Biochemist: The target is a transcriptional repressor, or possibly one domain of it: MRKAPLGPGRRQTEQRRLVWDAIQALGAHCTPEEITARIQAERPSFPRSTVYRALEAFTVAGALRPVRLGAGPTHYEIAGEDHQHAICQVCEGILHLEDSLLEELEEHLEERHRFKPLRTEVLVIGVCDSCARSARPQRQGKRNLEHVHYGA

The starting design is an 86-residue minibinder: SEAAREKDALFDAAEASDDPAERRRLMIRFFQVADRNGLPVDVDQLRRFVRRAGMTDAPPSVLDDADKLQFFIMDRLIDEERAAAQ

Computed backbone of the complex, before any changes:
């Protein structure tokens, strides 16, 4: 028994590839509006619904993680990358977490719970020191925050 | 066209429904039909939906821009659908 090639399958694969390429180009976290705008810059009639369908398919497959930052739109991040990070919900700045912290977490799980981690993904949502101290916090976009340690 | 009639019927059904889950489902289909067929969406219809749905956090800059308002509404509907599935 043979299945005939599906014509819509080829078109859907191409459309999903365009959405995925846009996500990779936009970086750490992006919105459906940003994804759509990037694709429409070259393909003005690309449907918004195709972006949403691709985002849902990638999320169900575990390739993307939806993240809501405060009252704003839902952001999407590529799941399972080596980017373990904290995001400021005010300025959207990103603080990359040290690998040693993840190693300590994984070691604890193995030693104390006999649980072998196969994949660890960490996302922290909060407020950076600059935004917490500011009377007028500024949106600065997707950028890396300085890795500063406070205390004695 | 047949697609235009379907789009309008979906919005009318959503507007007539007292069931929030049904309204959400019908509106998501409404946007899909309009977008796939390149059909215009009436911004005043969207503003009515936003007011009725209690989406009071839409800023004026979003309410004044049909494209931004579409993205705003879709974001909220999908978020609500995910929350309801839990």
């Amino acid at each position: 028994m043979r299945k005939a090639p599906l014509g819509p399958g080829r078109r859907q694969t191409e459309q999903r590839r365009l959405v995925w390429d846009a996500i990779q180009a936009l970086g750490a976290h992006c919105t459906p509006e940003e994804i759509t705008a990037r694709i429409q810059a070259e393909r003005p009639s690309f449907p918004r619904s195709t972006v949403y369908r691709a985002l849902e398919a990638f999320t169900v497959a575990g390739a993307l993680r939806p993240v809501r930052l405060g009252a704003g739109p839902t952001h999407y991040e590529i799941a399972g990358e080596d980017h373990q990070h904290a995001i400021c919900q005010v300025c959207e700045g990103i603080l990359h977490l040290e690998d040693s912290l993840l190693e300590e977490l994984e070691e604890h799980l193995e030693e104390r719970h006999r649980f072998k981690p196969l994949r660890t993904e960490v996302l922290v949502i909060g407020v950076c020191d600059s935004c917490a101290r500011s009377a007028r916090p500024q949106r600065q976009g997707k950028r890396n925050l300085e890795h500063v340690h406070y205390g004695a | 066209s047949e697609a235009a009639r379907e789009k309008d019927a979906l919005f009318d059904a959503a507007e007539a429904s007292d069931d929030p889950a049904e309204r959400r489902r019908l509106m998501i289909r409404f946007f899909q039909v309009a977008d796939r067929n390149g059909l215009p969406v009436d911004v005043d219809q969207l503003r009515r939906f936003v007011r009725r749905a209690g989406m009071t956090d839409a800023p004026p800059s979003v309410l004044d821009d049909a494209d931004k308002l579409q993205f705003f509404i879709m974001d909220r509907l999908i978020d609500e659908e995910r929350a309801a599935a839990q």

Where do they meet?

Structural biologist: On a target surface that includes helical residues E33, R48, S49, Y52, R53 and E56, and loop residues P47, R68 and A71 to T74. The binder faces it with helices 2 and 5. None of these binders has been made or assayed; all structures and outcomes are predictions.

Biochemist: Round one changes the binder with Q32E. What happens?

Structural biologist: Q32, in helix 2, rests against target S49. The change is predicted to stabilize the complex, making this variant the incumbent, the design that subsequent changes build on. Glutamate keeps the contact and adds a salt bridge to target R53, the likely source of the gain.

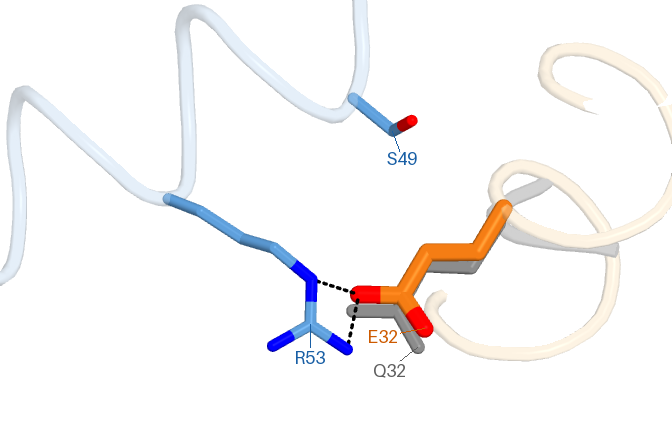
Q32E beside target S49 and R53, with the old side chain gray, the new one orange and target residues blue. The close-ups each come from a single predicted structure, whose polar contacts are dashed; the text counts only contacts that most of the models share.

Biochemist: What about K68D?

Structural biologist: K68, in helix 5, forms a salt bridge with target E33. Computed binding goes down sharply. The variant has no reliable pose, but aspartate presumably turns attraction into repulsion.

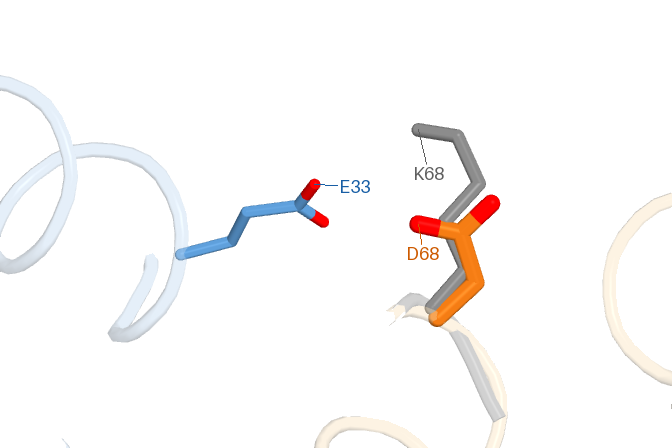
K68D with target E33.

Biochemist: And P60D?

Structural biologist: P60 sits in helix 4, with no steady hold on the target. The prediction hardly moves, so the incumbent stays. Aspartate makes no lasting contact either, which probably explains it.

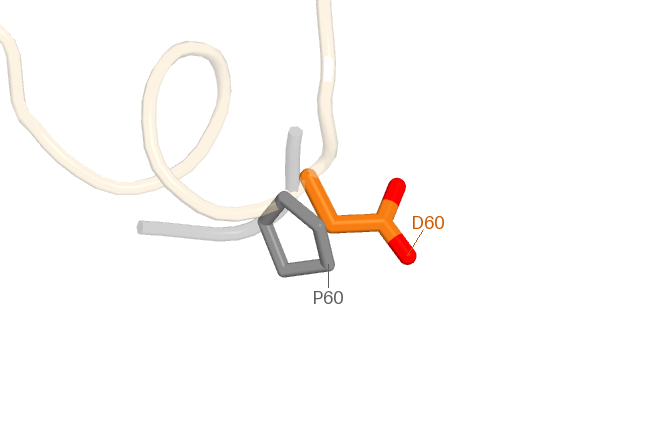
P60D, with no target residue close enough to draw.

Biochemist: Round four is F71D.

Structural biologist: F71, in helix 5, nestles among target P32, E33, T36, R48 and Y52. The variant is far less likely to bind, by the model. Its placement is uncertain, but a small, charged side chain seems a poor substitute for a broad, nonpolar ring.

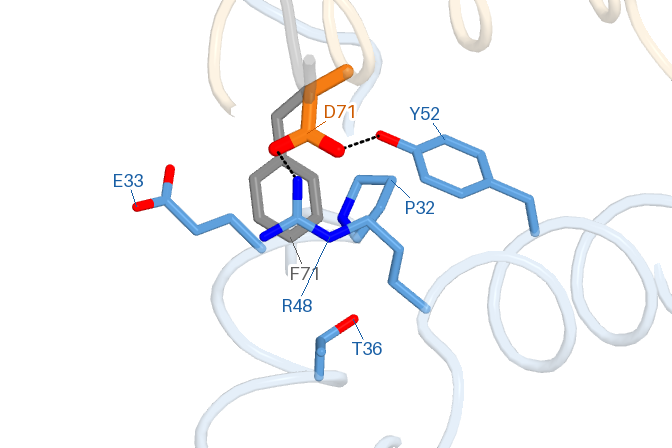
F71D among target P32, E33, T36, R48 and Y52.

Biochemist: How do D67Y and D75Q fare together?

Structural biologist: Both sit in helix 5. D67 pairs with target R48, while D75 pairs with target R68, touches P73 and hydrogen-bonds to T74. The variant comes out far behind in the prediction, without a dependable pose. Removing acids that face arginines is plausibly costly, though neither change is isolated.

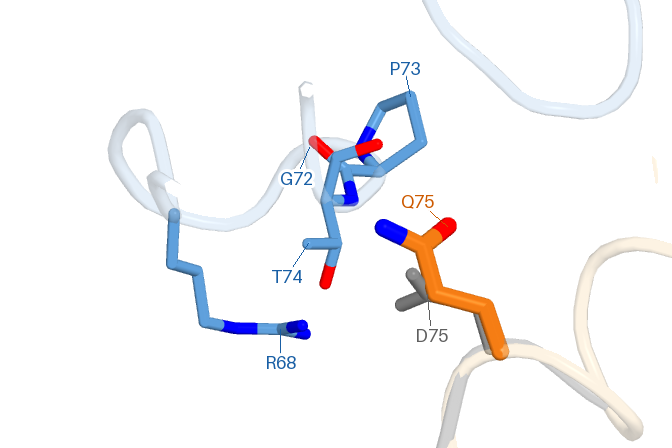
D75Q, laid onto the earlier design's pose, with target R68, G72, P73 and T74.

Biochemist: And R76D with I78L?

Structural biologist: In helix 5, R76 hydrogen-bonds to the backbone of target A71, near the target's similarly charged R68. I78 leans on target Y52. The pair is predicted to destabilize the complex severely. No trustworthy arrangement emerges, so contacts cannot say which change matters.

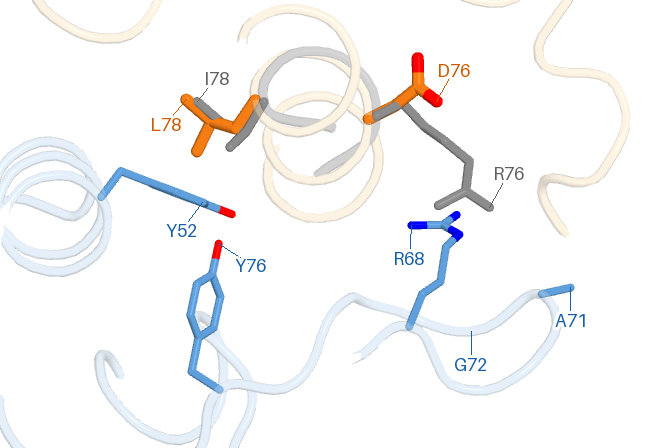
R76D and I78L, laid onto the earlier design's pose, with target Y52, R68, A71, G72 and Y76.

Biochemist: Round seven combines F71Y and M74I.

Structural biologist: F71 fills its niche beside target Y52, which M74 also touches from a helical turn away. Computed binding goes down steeply, and the pose is unresolved. The added hydroxyl or isoleucine's branching near the backbone might disrupt the fit, or both might.

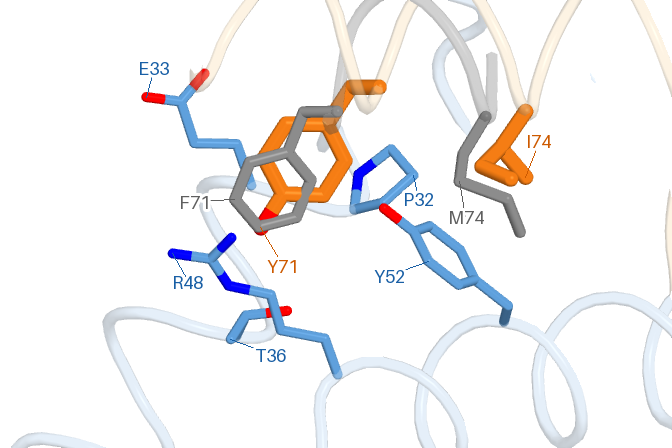
F71Y and M74I with target P32, E33, T36, R48 and Y52.

Biochemist: What about R36M with E81M?

Structural biologist: Each original residue faces a like charge: R36 in helix 2 is near target R53, and E81 in helix 5 is near target E56. This variant comes out ahead in the prediction and becomes the incumbent. M36 touches target P47, which binder D35 lets go, while M81 has no steady contact here. Relief of repulsion is a likely reason, but the credit cannot be divided.

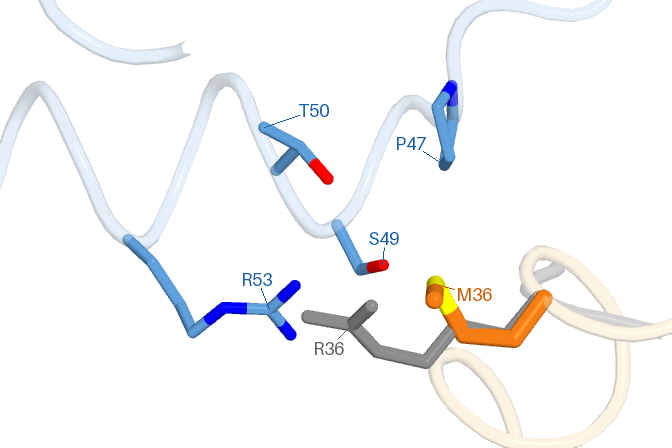
R36M with target P47, S49, T50 and R53.

Biochemist: Round nine is D35Y.

Structural biologist: D35, in helix 2, lies against target R48 and S49, forming a salt bridge with the former and a hydrogen bond with the latter's backbone. By the model, the variant is much less likely to bind. It cannot be placed with confidence; tyrosine lacks the charge and may be too bulky.

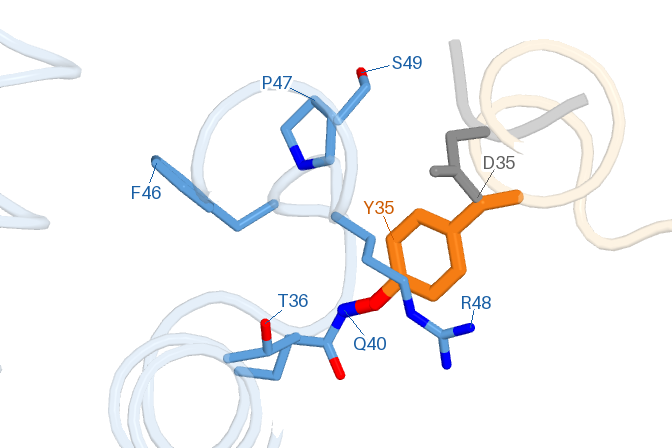
D35Y with target T36, Q40, F46, P47, R48 and S49.

Biochemist: How does F71M do?

Structural biologist: F71 still spans the target patch around P32 and Y52. Its replacement is predicted to destabilize the complex greatly, leaving no reliable pose. Methionine is nonpolar too, so the ring's shape probably matters.

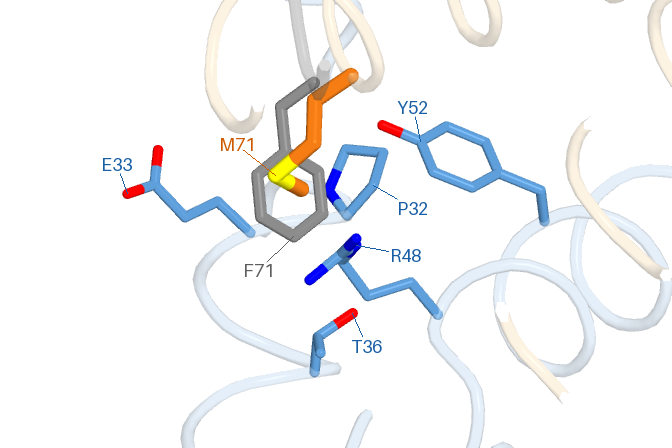
F71M among target P32, E33, T36, R48 and Y52.

Biochemist: Round eleven applies F71D to the current incumbent.

Structural biologist: The ring has the same neighbors as before, and computed binding again goes far down. This time there is a pose: D71 forms a salt bridge with target R48 and a backbone hydrogen bond to target Y52. However, binder D35 and K68 lose their salt bridges, and binder Q70 stops packing against R48. The new bonds apparently cannot repay those losses and the missing ring.

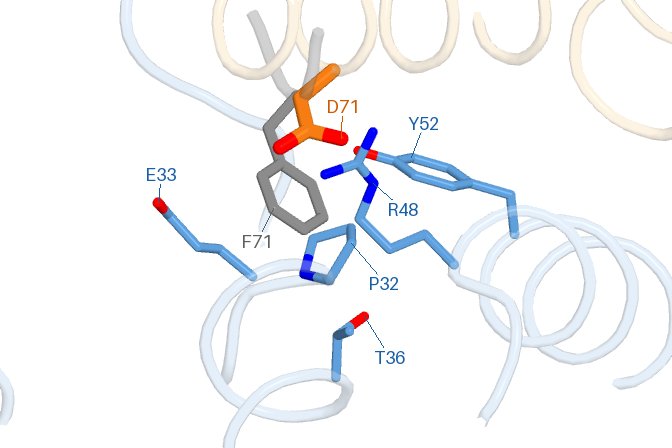
F71D with target P32, E33, T36, R48 and Y52.

Biochemist: And I78Y?

Structural biologist: I78 rests on target Y52. The variant is more likely to bind, by the model, and takes over as incumbent. Tyrosine keeps that contact and reaches target E56, so broader packing may explain the gain. Other contacts shift too: binder D35 regains target P47, while binder D75 loosens its hold on target P73 and T74.

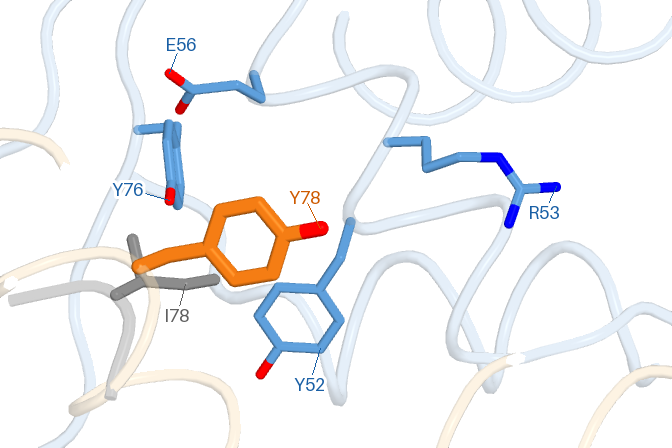
I78Y with target Y52, R53, E56 and Y76.

Biochemist: What of D35K with M36V?

Structural biologist: D35 holds target P47, R48 and S49, whereas M36 now only grazes target S49 and R53. The variant falls far behind in the prediction, with no settled pose. Lysine facing R48 is my suspect, although valine's contribution cannot be separated.

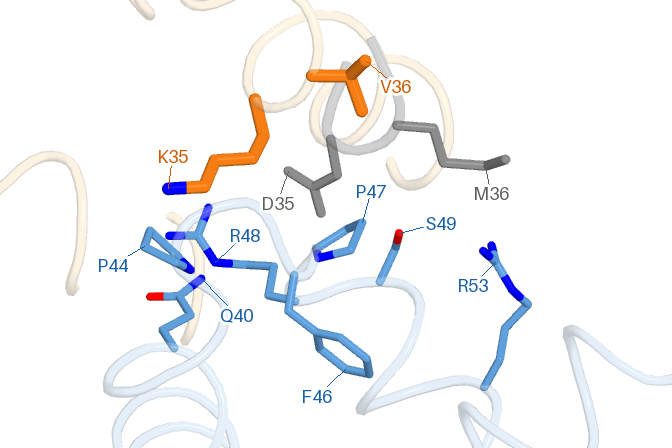
D35K and M36V with target Q40, P44, F46, P47, R48, S49 and R53.

Biochemist: Round fourteen is R76E.

Structural biologist: R76 hydrogen-bonds to the backbone of target A71. Computed binding is about level, and the incumbent remains. Glutamate trades that bond for a salt bridge with target R68, perhaps an even exchange. Negative charge here therefore seems insufficient to explain round six.

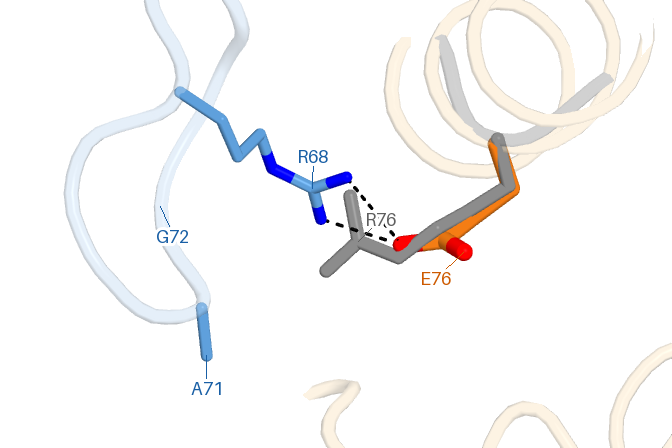
R76E with target R68, A71 and G72.

Biochemist: How about M74F?

Structural biologist: M74 lies against target S49 and Y52. The change is predicted to destabilize the complex, so methionine stays. Phenylalanine keeps both contacts and adds target R48, while binder D75 loses a hydrogen bond to target Y52 and gains one to T74. These mixed shifts do not clearly explain the decline.

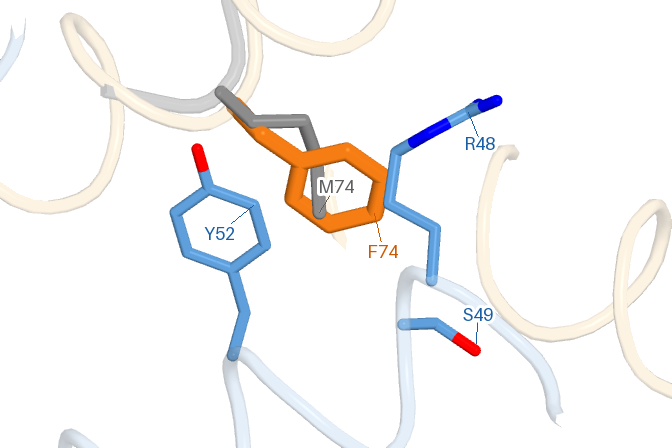
M74F with target R48, S49 and Y52.

Biochemist: And M36S?

Structural biologist: M36 just brushes target S49 and R53. The prediction is essentially unchanged, and the incumbent stands. Serine only skims S49, suggesting that methionine's bulk contributes little.

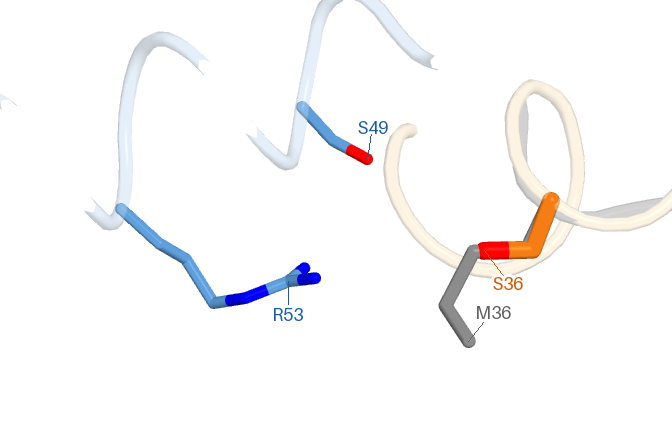
M36S with target S49 and R53.

Biochemist: Which design ranks highest overall?

Structural biologist: The one carrying Q32E, R36M, I78Y and E81M: SEAAREKDALFDAAEASDDPAERRRLMIRFFEVADMNGLPVDVDQLRRFVRRAGMTDAPPSVLDDADKLQFFIMDRLYDEMRAAAQ

It comes out far ahead of the start in the prediction, with a confidently modelled interface.

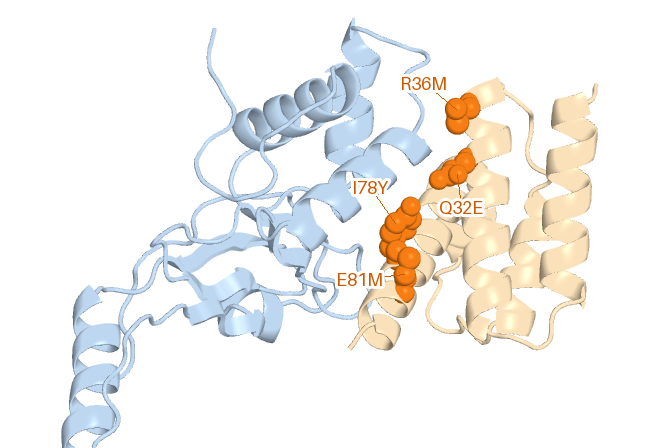
The whole final complex, with the target pale blue, the binder pale orange and side chains that differ from the start as orange spheres.

Biochemist: So what does this target want from a binder?

Structural biologist: The predictions favor a helix 5 that packs around target Y52, using phenylalanine at 71, methionine at 74 and tyrosine at 78. Around that core they favor complementary charges: binder E32 for target R53, binder D35 for target R48, and binder K68 for target E33. Binder D67 and D75 seem worth keeping, and uncharged residues seem to suit 36 and 81, though both conclusions rest on paired changes. Position 60 tolerates aspartate, and 76 accepts arginine or glutamate.

The predictions argue against replacing binder F71, even with methionine, putting phenylalanine at 74, giving up the acid at 35, or reversing the charge at 68.